The target was a pectinesterase inhibitor domain-containing protein from Pooideae.

Target sequence: MRPFQALSLLAILLASSSSSGASVLEDACKSIAATNKGIGYDYCIKFFQASKKSSTADIRGLALIAVKITGATAASTVKRIHALKASDKDKKTREGLSDCADVYSQAVDELRAAAKGIASGVPRGLRDAATNLSAAMGAPGTCEEGFGELGVKSPLTAENSEFFKEATLALSVTSELSS

Starting minibinder: RRRRRGARFSRSIAENARQFAALGNTELAEFKLDYLEQFRDENPEYRDEADEAISEVREYMRRQ

Predicted complex (target, then binder):
């Protein structure tokens, strides 16, 4: 009997077993989409796939990935705010941008602390991470309301909306760990 | 803590809780409410604003 024929039958059985399992990422994104109508499964998958590590991550690894992506978005938003502030002559708009830079800079620090809490792997660290995520998640609404109180149109509505969506993914995954 | 912007922050966290409740995510809605209560207790200068925001979220969730 040739080894190739025996290997072919074994390969068929292994392929069937492999193809029947869902990844941790797929299961997490199904759960997130089921509990968050505004966040689709495809958005969730693409969000995590920005990190190559997502395909083999456990749920803690996914939480770390989500918090780090969300932190990078907060940091990019601060840079965007500085660029807008440099080119805008309206004093009220510049004041609102300064307030938004402050809240997003604090969100960067909070997301960095959340990543440390998740990386610790202990229950207190996970609770601290969820608390820091909740604080960071306050940034987009605080920013938008600031422009409203100044009586000017927010130039950051898209960035605020994207950050909220990313922070929701991060908090959803992190809360699964602490439950 | 966002002490200098605490009134806006209180309303932003309350809006997060209502958003989660509207999405059907009761667990995260309650978690955000608990966070807002902790913020109130730790920031007495914003107690009135935080209490109002908490009350509004609880009323919203009751109607759901």
């Amino acid at each position: 009997m040739r080894p190739f024929q025996a290997l072919s039958l074994l390969a068929i059985l292994l392929a069937s077993s492999s193809s029947s399992g869902a990844s941790v990422l797929e299961d997490a994104c199904k759960s997130i989409a089921a509990t968050n109508k505004g966040i689709g499964y495809d958005y969730c998958i693409k969000f995590f796939q920005a990190s190559k590590k997502s395909s083999t991550a456990d749920i803690r690894g996914l939480a770390l990935i989500a918090v780090k992506i969300t932190g990078a978005t907060a940091a990019s938003t601060v840079k965007r705010i500085h660029a807008l502030k440099a080119s805008d002559k309206d004093k009220k708009t510049r004041e609102g941008l300064s307030d938004c830079a402050d809240v997003y800079s604090q969100a960067v620090d909070e997301l960095r602390a959340a990543a440390k809490g998740i990386a610790s792997g202990v229950p207190r660290g996970l609770r601290d991470a969820a608390t820091n995520l909740s604080a960071a998640m306050g940034a987009p609404g605080t920013c938008e309301e600031g422009f409203g109180e100044l009586g000017v149109k927010s130039p950051l509505t898209a960035e605020n909306s994207e950050f909220f969506k990313e922070a929701t993914l991060a908090l959803s995954v992190t809360s699964e760990l602490s439950s | 803590r966002r002490r200098r912007r605490g009134a806006r922050f209180s309303r932003s966290i309350a809006e997060n809780a209502r958003q989660f409740a509207a999405l059907g995510n009761t667990e995260l809605a309650e978690f955000k409410l608990d966070y807002l209560e902790q913020f109130r207790d730790e920031n007495p200068e914003y107690r009135d604003e935080a209490d109002e925001a908490i009350s509004e979220v609880r009323e919203y969730m009751r109607r759901q």

All structures and binding effects were predicted from computer-generated interfaces, not measured.

## Step 1: Arg8 to threonine

Threonine in place of Arg8, in the binder's first helix, gave a poorer predicted binder than the starting design, which was retained. Arginine had formed salt bridges with the target's Asp99 and Glu149 and lain along Thr142, Glu145, Gly146 and Glu149. Threonine reached only Thr142, and probably lacked both the length and the charge for this acidic patch.

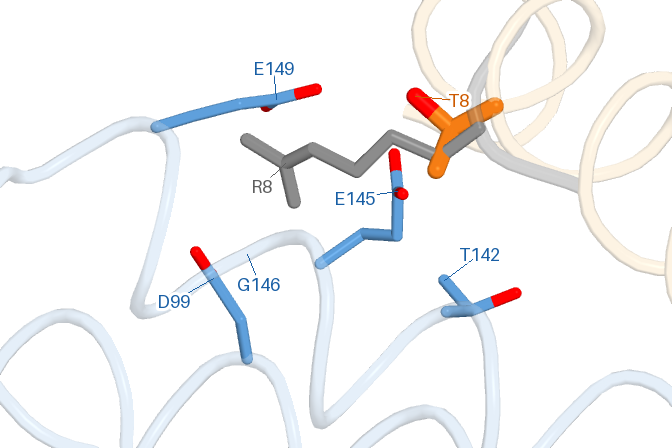
Threonine (orange) in place of Arg8 (gray), with target residues in blue, including Asp99, Thr142 and Glu149. Throughout, dashed lines are the polar contacts of just the one model drawn; the discussion ignores those that don't recur across predictions.

## Step 2: Arg5 to leucine

With leucine in place of Arg5, in the binder's opening loop, the modelled interaction got stronger, and this design became the running best. Leucine still rested against the target's Asp99 but gave up the salt bridges to Asp99 and Asp102. The binder's Arg4 now paired with Asp99, which may have offset that loss.

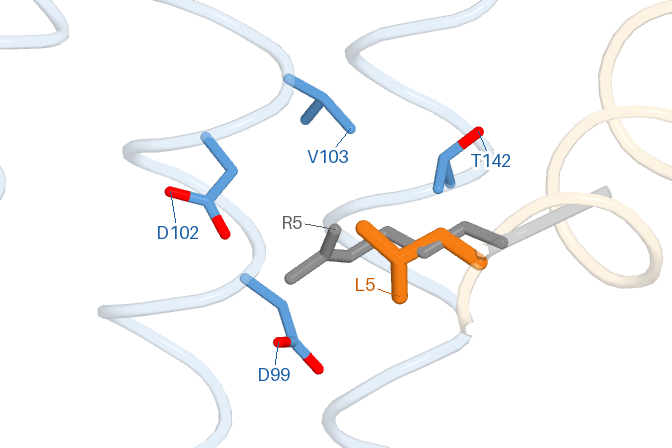
Leucine in place of Arg5, with target residues Asp99, Asp102, Val103 and Thr142.

## Step 3: Phe9 to leucine

A design with leucine in place of Phe9, in the first helix, was predicted to bind far worse and was dropped. The ring had covered the target's Ala135 and Gly138, whereas leucine met only Gly138. Such small residues leave a shallow helix surface that a broad ring probably covers better.

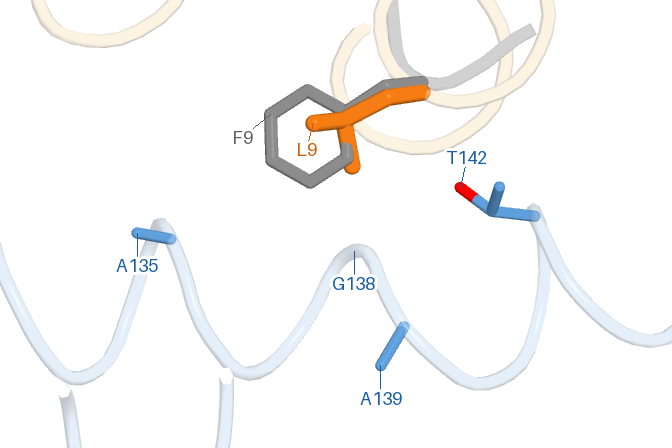
Leucine in place of Phe9, with target residues Ala135, Gly138, Ala139 and Thr142.

## Step 4: Arg8 to aspartate

Aspartate in place of the binder's Arg8 made the modelled interaction much weaker, so arginine stayed. Aspartate touched the target's Thr142 and Glu145, but lost the salt bridges to Asp99 and Glu149 and brought negative charge close to Glu145 and Glu149. Where threonine had removed an attraction, aspartate likely added repulsion as well.

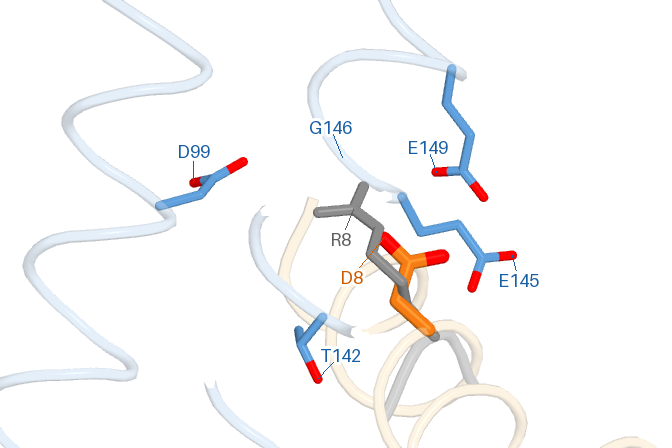
Aspartate in place of Arg8, with target residues including Asp99, Glu145 and Glu149.

## Step 5: Ser12 to valine

Valine in place of Ser12, in the first helix, produced a better predicted binder and joined Leu5 in the running best. Serine had hydrogen-bonded to the target backbone at Gly138 and Thr142. Valine could not, but it kept the packing against Gly138 and Gly141 and extended it to Thr142, suggesting that nonpolar coverage mattered more here. The binder's Arg8 took up a backbone hydrogen bond to Thr142, and its Leu5 reached the target's Val103.

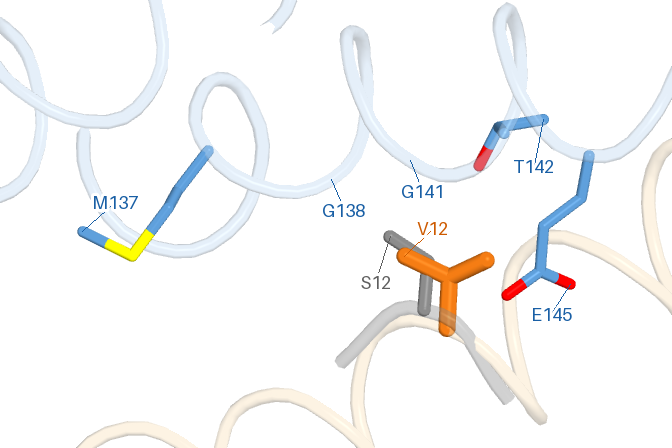
Valine in place of Ser12, with target residues including Gly138, Gly141 and Thr142.

## Step 6: Asn16 to tyrosine

Predicted binding fell sharply with tyrosine in place of Asn16, further along the first helix, and the change was discarded. Tyrosine kept asparagine's contact with the target's Phe164, adding contact with Met137 and a hydrogen bond to the Gly141 backbone. However, the binder's Val12 came away from the target's Gly138, so the larger ring may have disturbed the neighbouring fit.

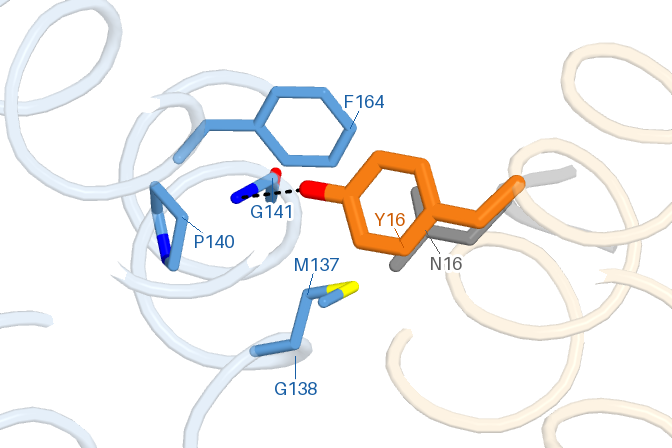
Tyrosine in place of Asn16, with target residues including Met137, Gly141 and Phe164.

## Step 7: Phe20 to methionine

Methionine in place of Phe20, also in the first helix, weakened the modelled interaction and was not kept. Phenylalanine had spanned the target's Met137 and Thr168, while methionine held only Met137. A slender, flexible chain apparently filled this space less well than a rigid ring.

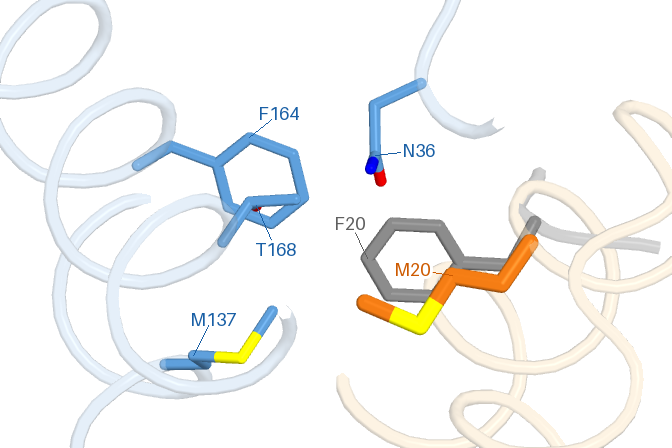
Methionine in place of Phe20, with target residues including Met137 and Thr168.

## Step 8: Phe9 to tyrosine

With tyrosine in place of Phe9, the binder was predicted to bind better, and the running best now carried Leu5, Tyr9 and Val12. The ring stayed over the target's Ala135 and Gly138, losing contact with Thr142 but gaining a hydrogen bond to the Ala135 backbone. Read alongside the leucine result, this suggested that the ring supplied coverage and the hydroxyl added a polar anchor.

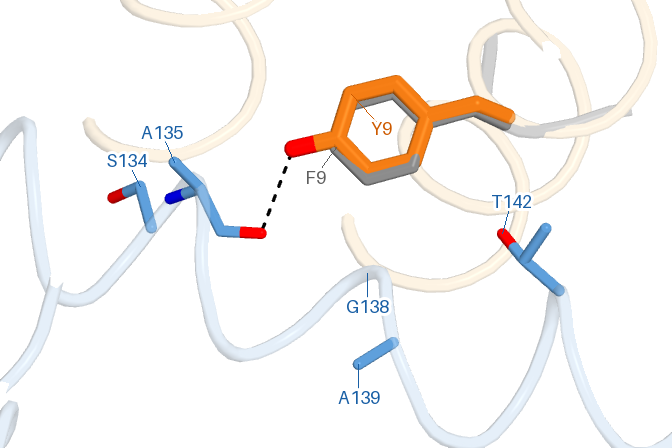
Tyrosine in place of Phe9, with target residues including Ala135, Gly138 and Thr142.

## Step 9: Leu5 to alanine

Alanine in place of Leu5, in the opening loop, gave a much poorer predicted binder and was set aside. Leucine had leaned on the target's Asp99, whereas alanine only grazed Val103 and Thr142. In the binder's second helix, Phe31 and Lys32 also lost packing against the target's Ser175 and Ser134, respectively. A methyl group was probably too small to seat the loop.

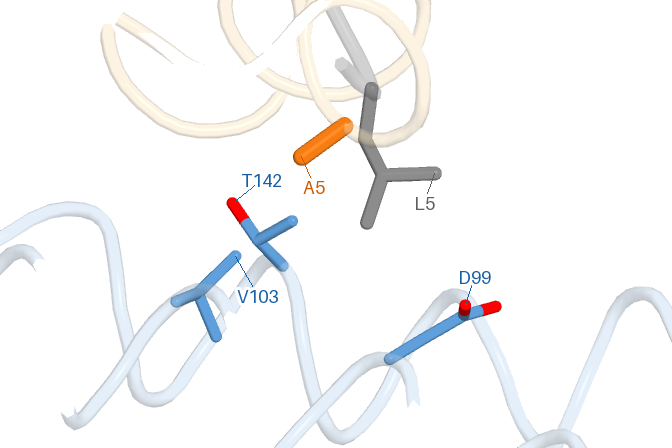
Alanine in place of Leu5, with target residues Asp99, Val103 and Thr142.

## Step 10: Leu5 to methionine

The modelled interaction got weaker with methionine in place of the binder's Leu5, so leucine remained. Methionine preserved the contact with the target's Asp99, but the binder's Arg8 lost its hydrogen bond to the target's Thr142 backbone. Like the original arginine, methionine is long and flexible, which may suit this spot less than a compact shape.

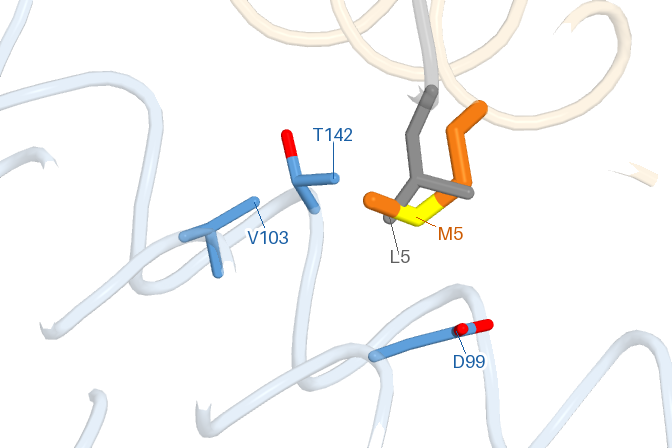
Methionine in place of Leu5, with target residues Asp99, Val103 and Thr142.

## Step 11: Arg4 to tyrosine

Tyrosine in place of Arg4, in the opening loop, was predicted to make binding far worse and was rejected. In the running best, arginine had no persistent partner, and tyrosine merely brushed the target's Asp99. The contacts did not explain so large a drop, though losing positive charge near an acidic surface may have contributed.

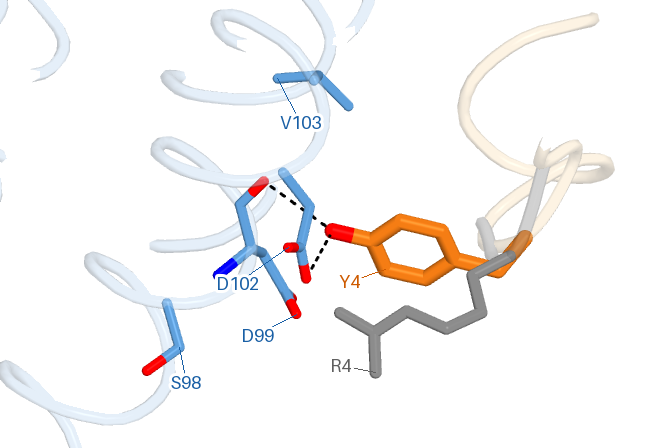
Tyrosine in place of Arg4, with target residues Ser98, Asp99, Asp102 and Val103.

## Step 12: Ser10 to isoleucine

Isoleucine in place of Ser10, in the first helix, left predicted binding essentially unchanged, and the running best stood. Neither side chain engaged the target consistently, which probably explained the tolerance. New contacts from the binder's Arg1 and Leu5 to the target's Asp102 and Val103, respectively, brought no evident benefit.

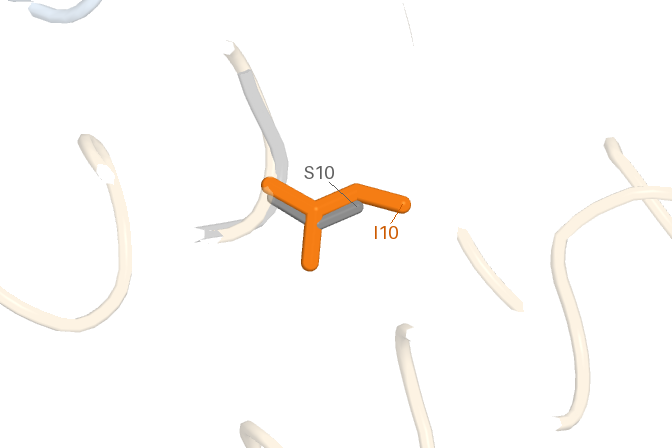
Isoleucine in place of Ser10, with no target residue near enough to be drawn.

## Step 13: Leu28 to valine

Valine in place of Leu28, in the second helix, greatly weakened the modelled interaction and was not carried forward. Leucine had reached the target's Leu171 and Ser172, but valine touched only Leu171, and the binder's Lys32 lost its packing against the target's Ser134. Valine's shorter reach and lower preference for helices could both have contributed.

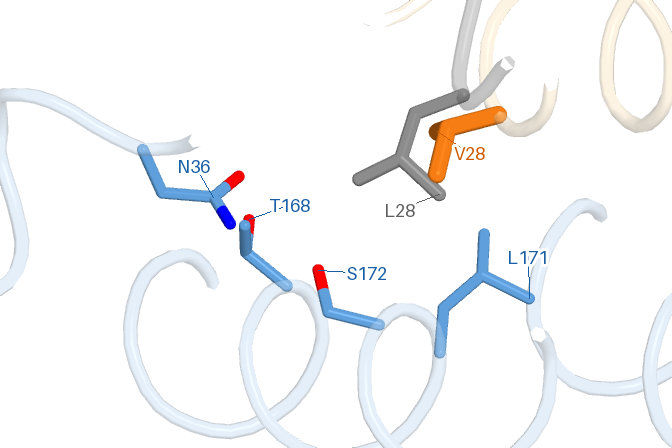
Valine in place of Leu28, with target residues including Leu171 and Ser172.

## Step 14: Leu5 to histidine

With histidine in place of Leu5, the binder was predicted to bind about as well as the running best, which kept leucine. Histidine lay against the target's Asp99 as leucine had, and also hydrogen-bonded to it. Meanwhile, the binder's Arg8 lost its salt bridge to Asp99 and its hydrogen bond to the target's Thr142 backbone, so gains and losses may have cancelled.

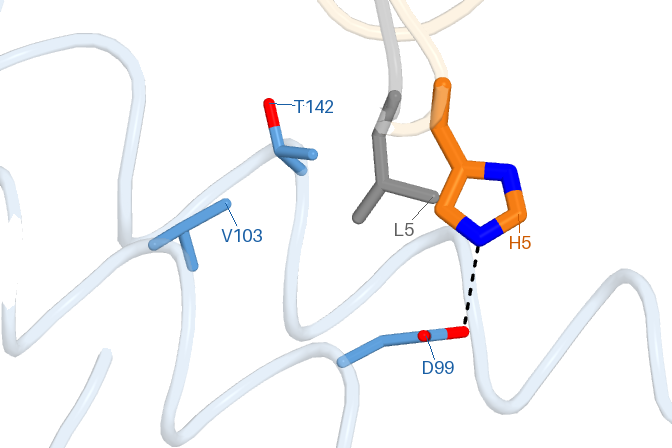
Histidine in place of Leu5, with target residues Asp99, Val103 and Thr142.

## Step 15: Arg11 to methionine

Methionine in place of Arg11, in the first helix, made a far poorer predicted binder, and arginine was retained. The salt bridge to the target's Glu149 disappeared, and methionine found no lasting contact instead. Length without positive charge seemed of little use beside this glutamate.

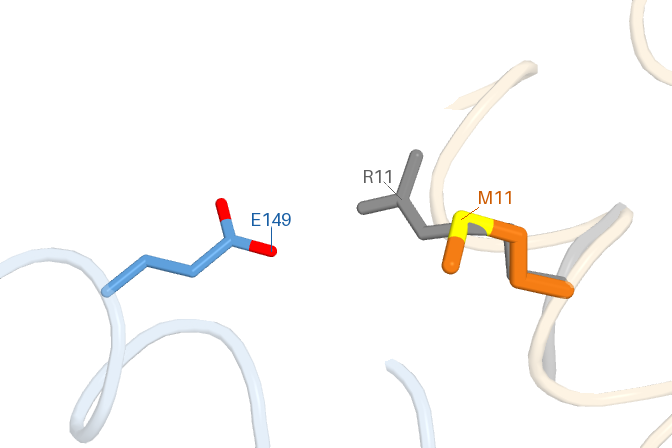
Methionine in place of Arg11, with the target's Glu149.

## What the predictions favored

The best design overall had leucine in place of Arg5, tyrosine in place of Phe9 and valine in place of Ser12. It was predicted to bind far better than the starting design, with a confidently modelled interface.

Final sequence: RRRRLGARYSRVIAENARQFAALGNTELAEFKLDYLEQFRDENPEYRDEADEAISEVREYMRRQ

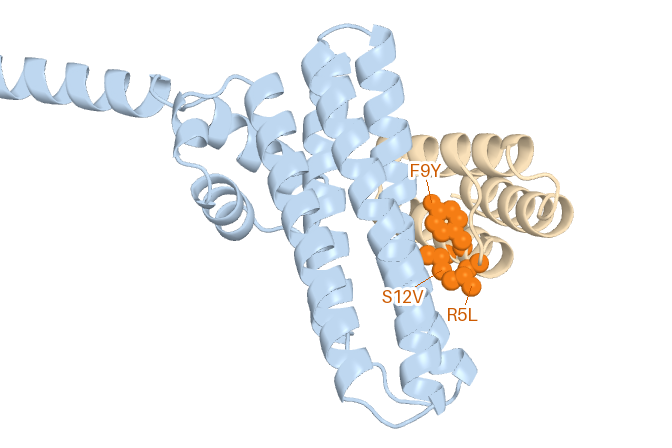
The whole final complex, with the target pale blue, the binder pale orange and the changed side chains Leu5, Tyr9 and Val12 as orange spheres.

The predictions favored long, positive side chains facing the target's acidic patch: the binder's Arg8 between Asp99 and Glu149, and its Arg11 beside Glu149. Over the target's small Ala135, Gly138 and Gly141, they favored an aromatic ring at binder position 9, preferably tyrosine, and a compact nonpolar valine at 12. Binder position 5 did best with a medium-sized residue, leucine or histidine. Further along, the preference was for substantial hydrophobic side chains, with the binder's Phe20 against the target's Met137 and Thr168, and its Leu28 against the target's Leu171 and Ser172. The binder's Leu23, Asn25, Phe31, Lys32 and Tyr35 also made contact but were never varied.

On the binder, the predictions argued against removing positive charge at 4, 8 or 11, and especially against reversing it at 8. They also disfavored losing the rings at 9 or 20, shortening Leu28, putting a bulky ring at 16, and using a very small or a long, flexible side chain at 5.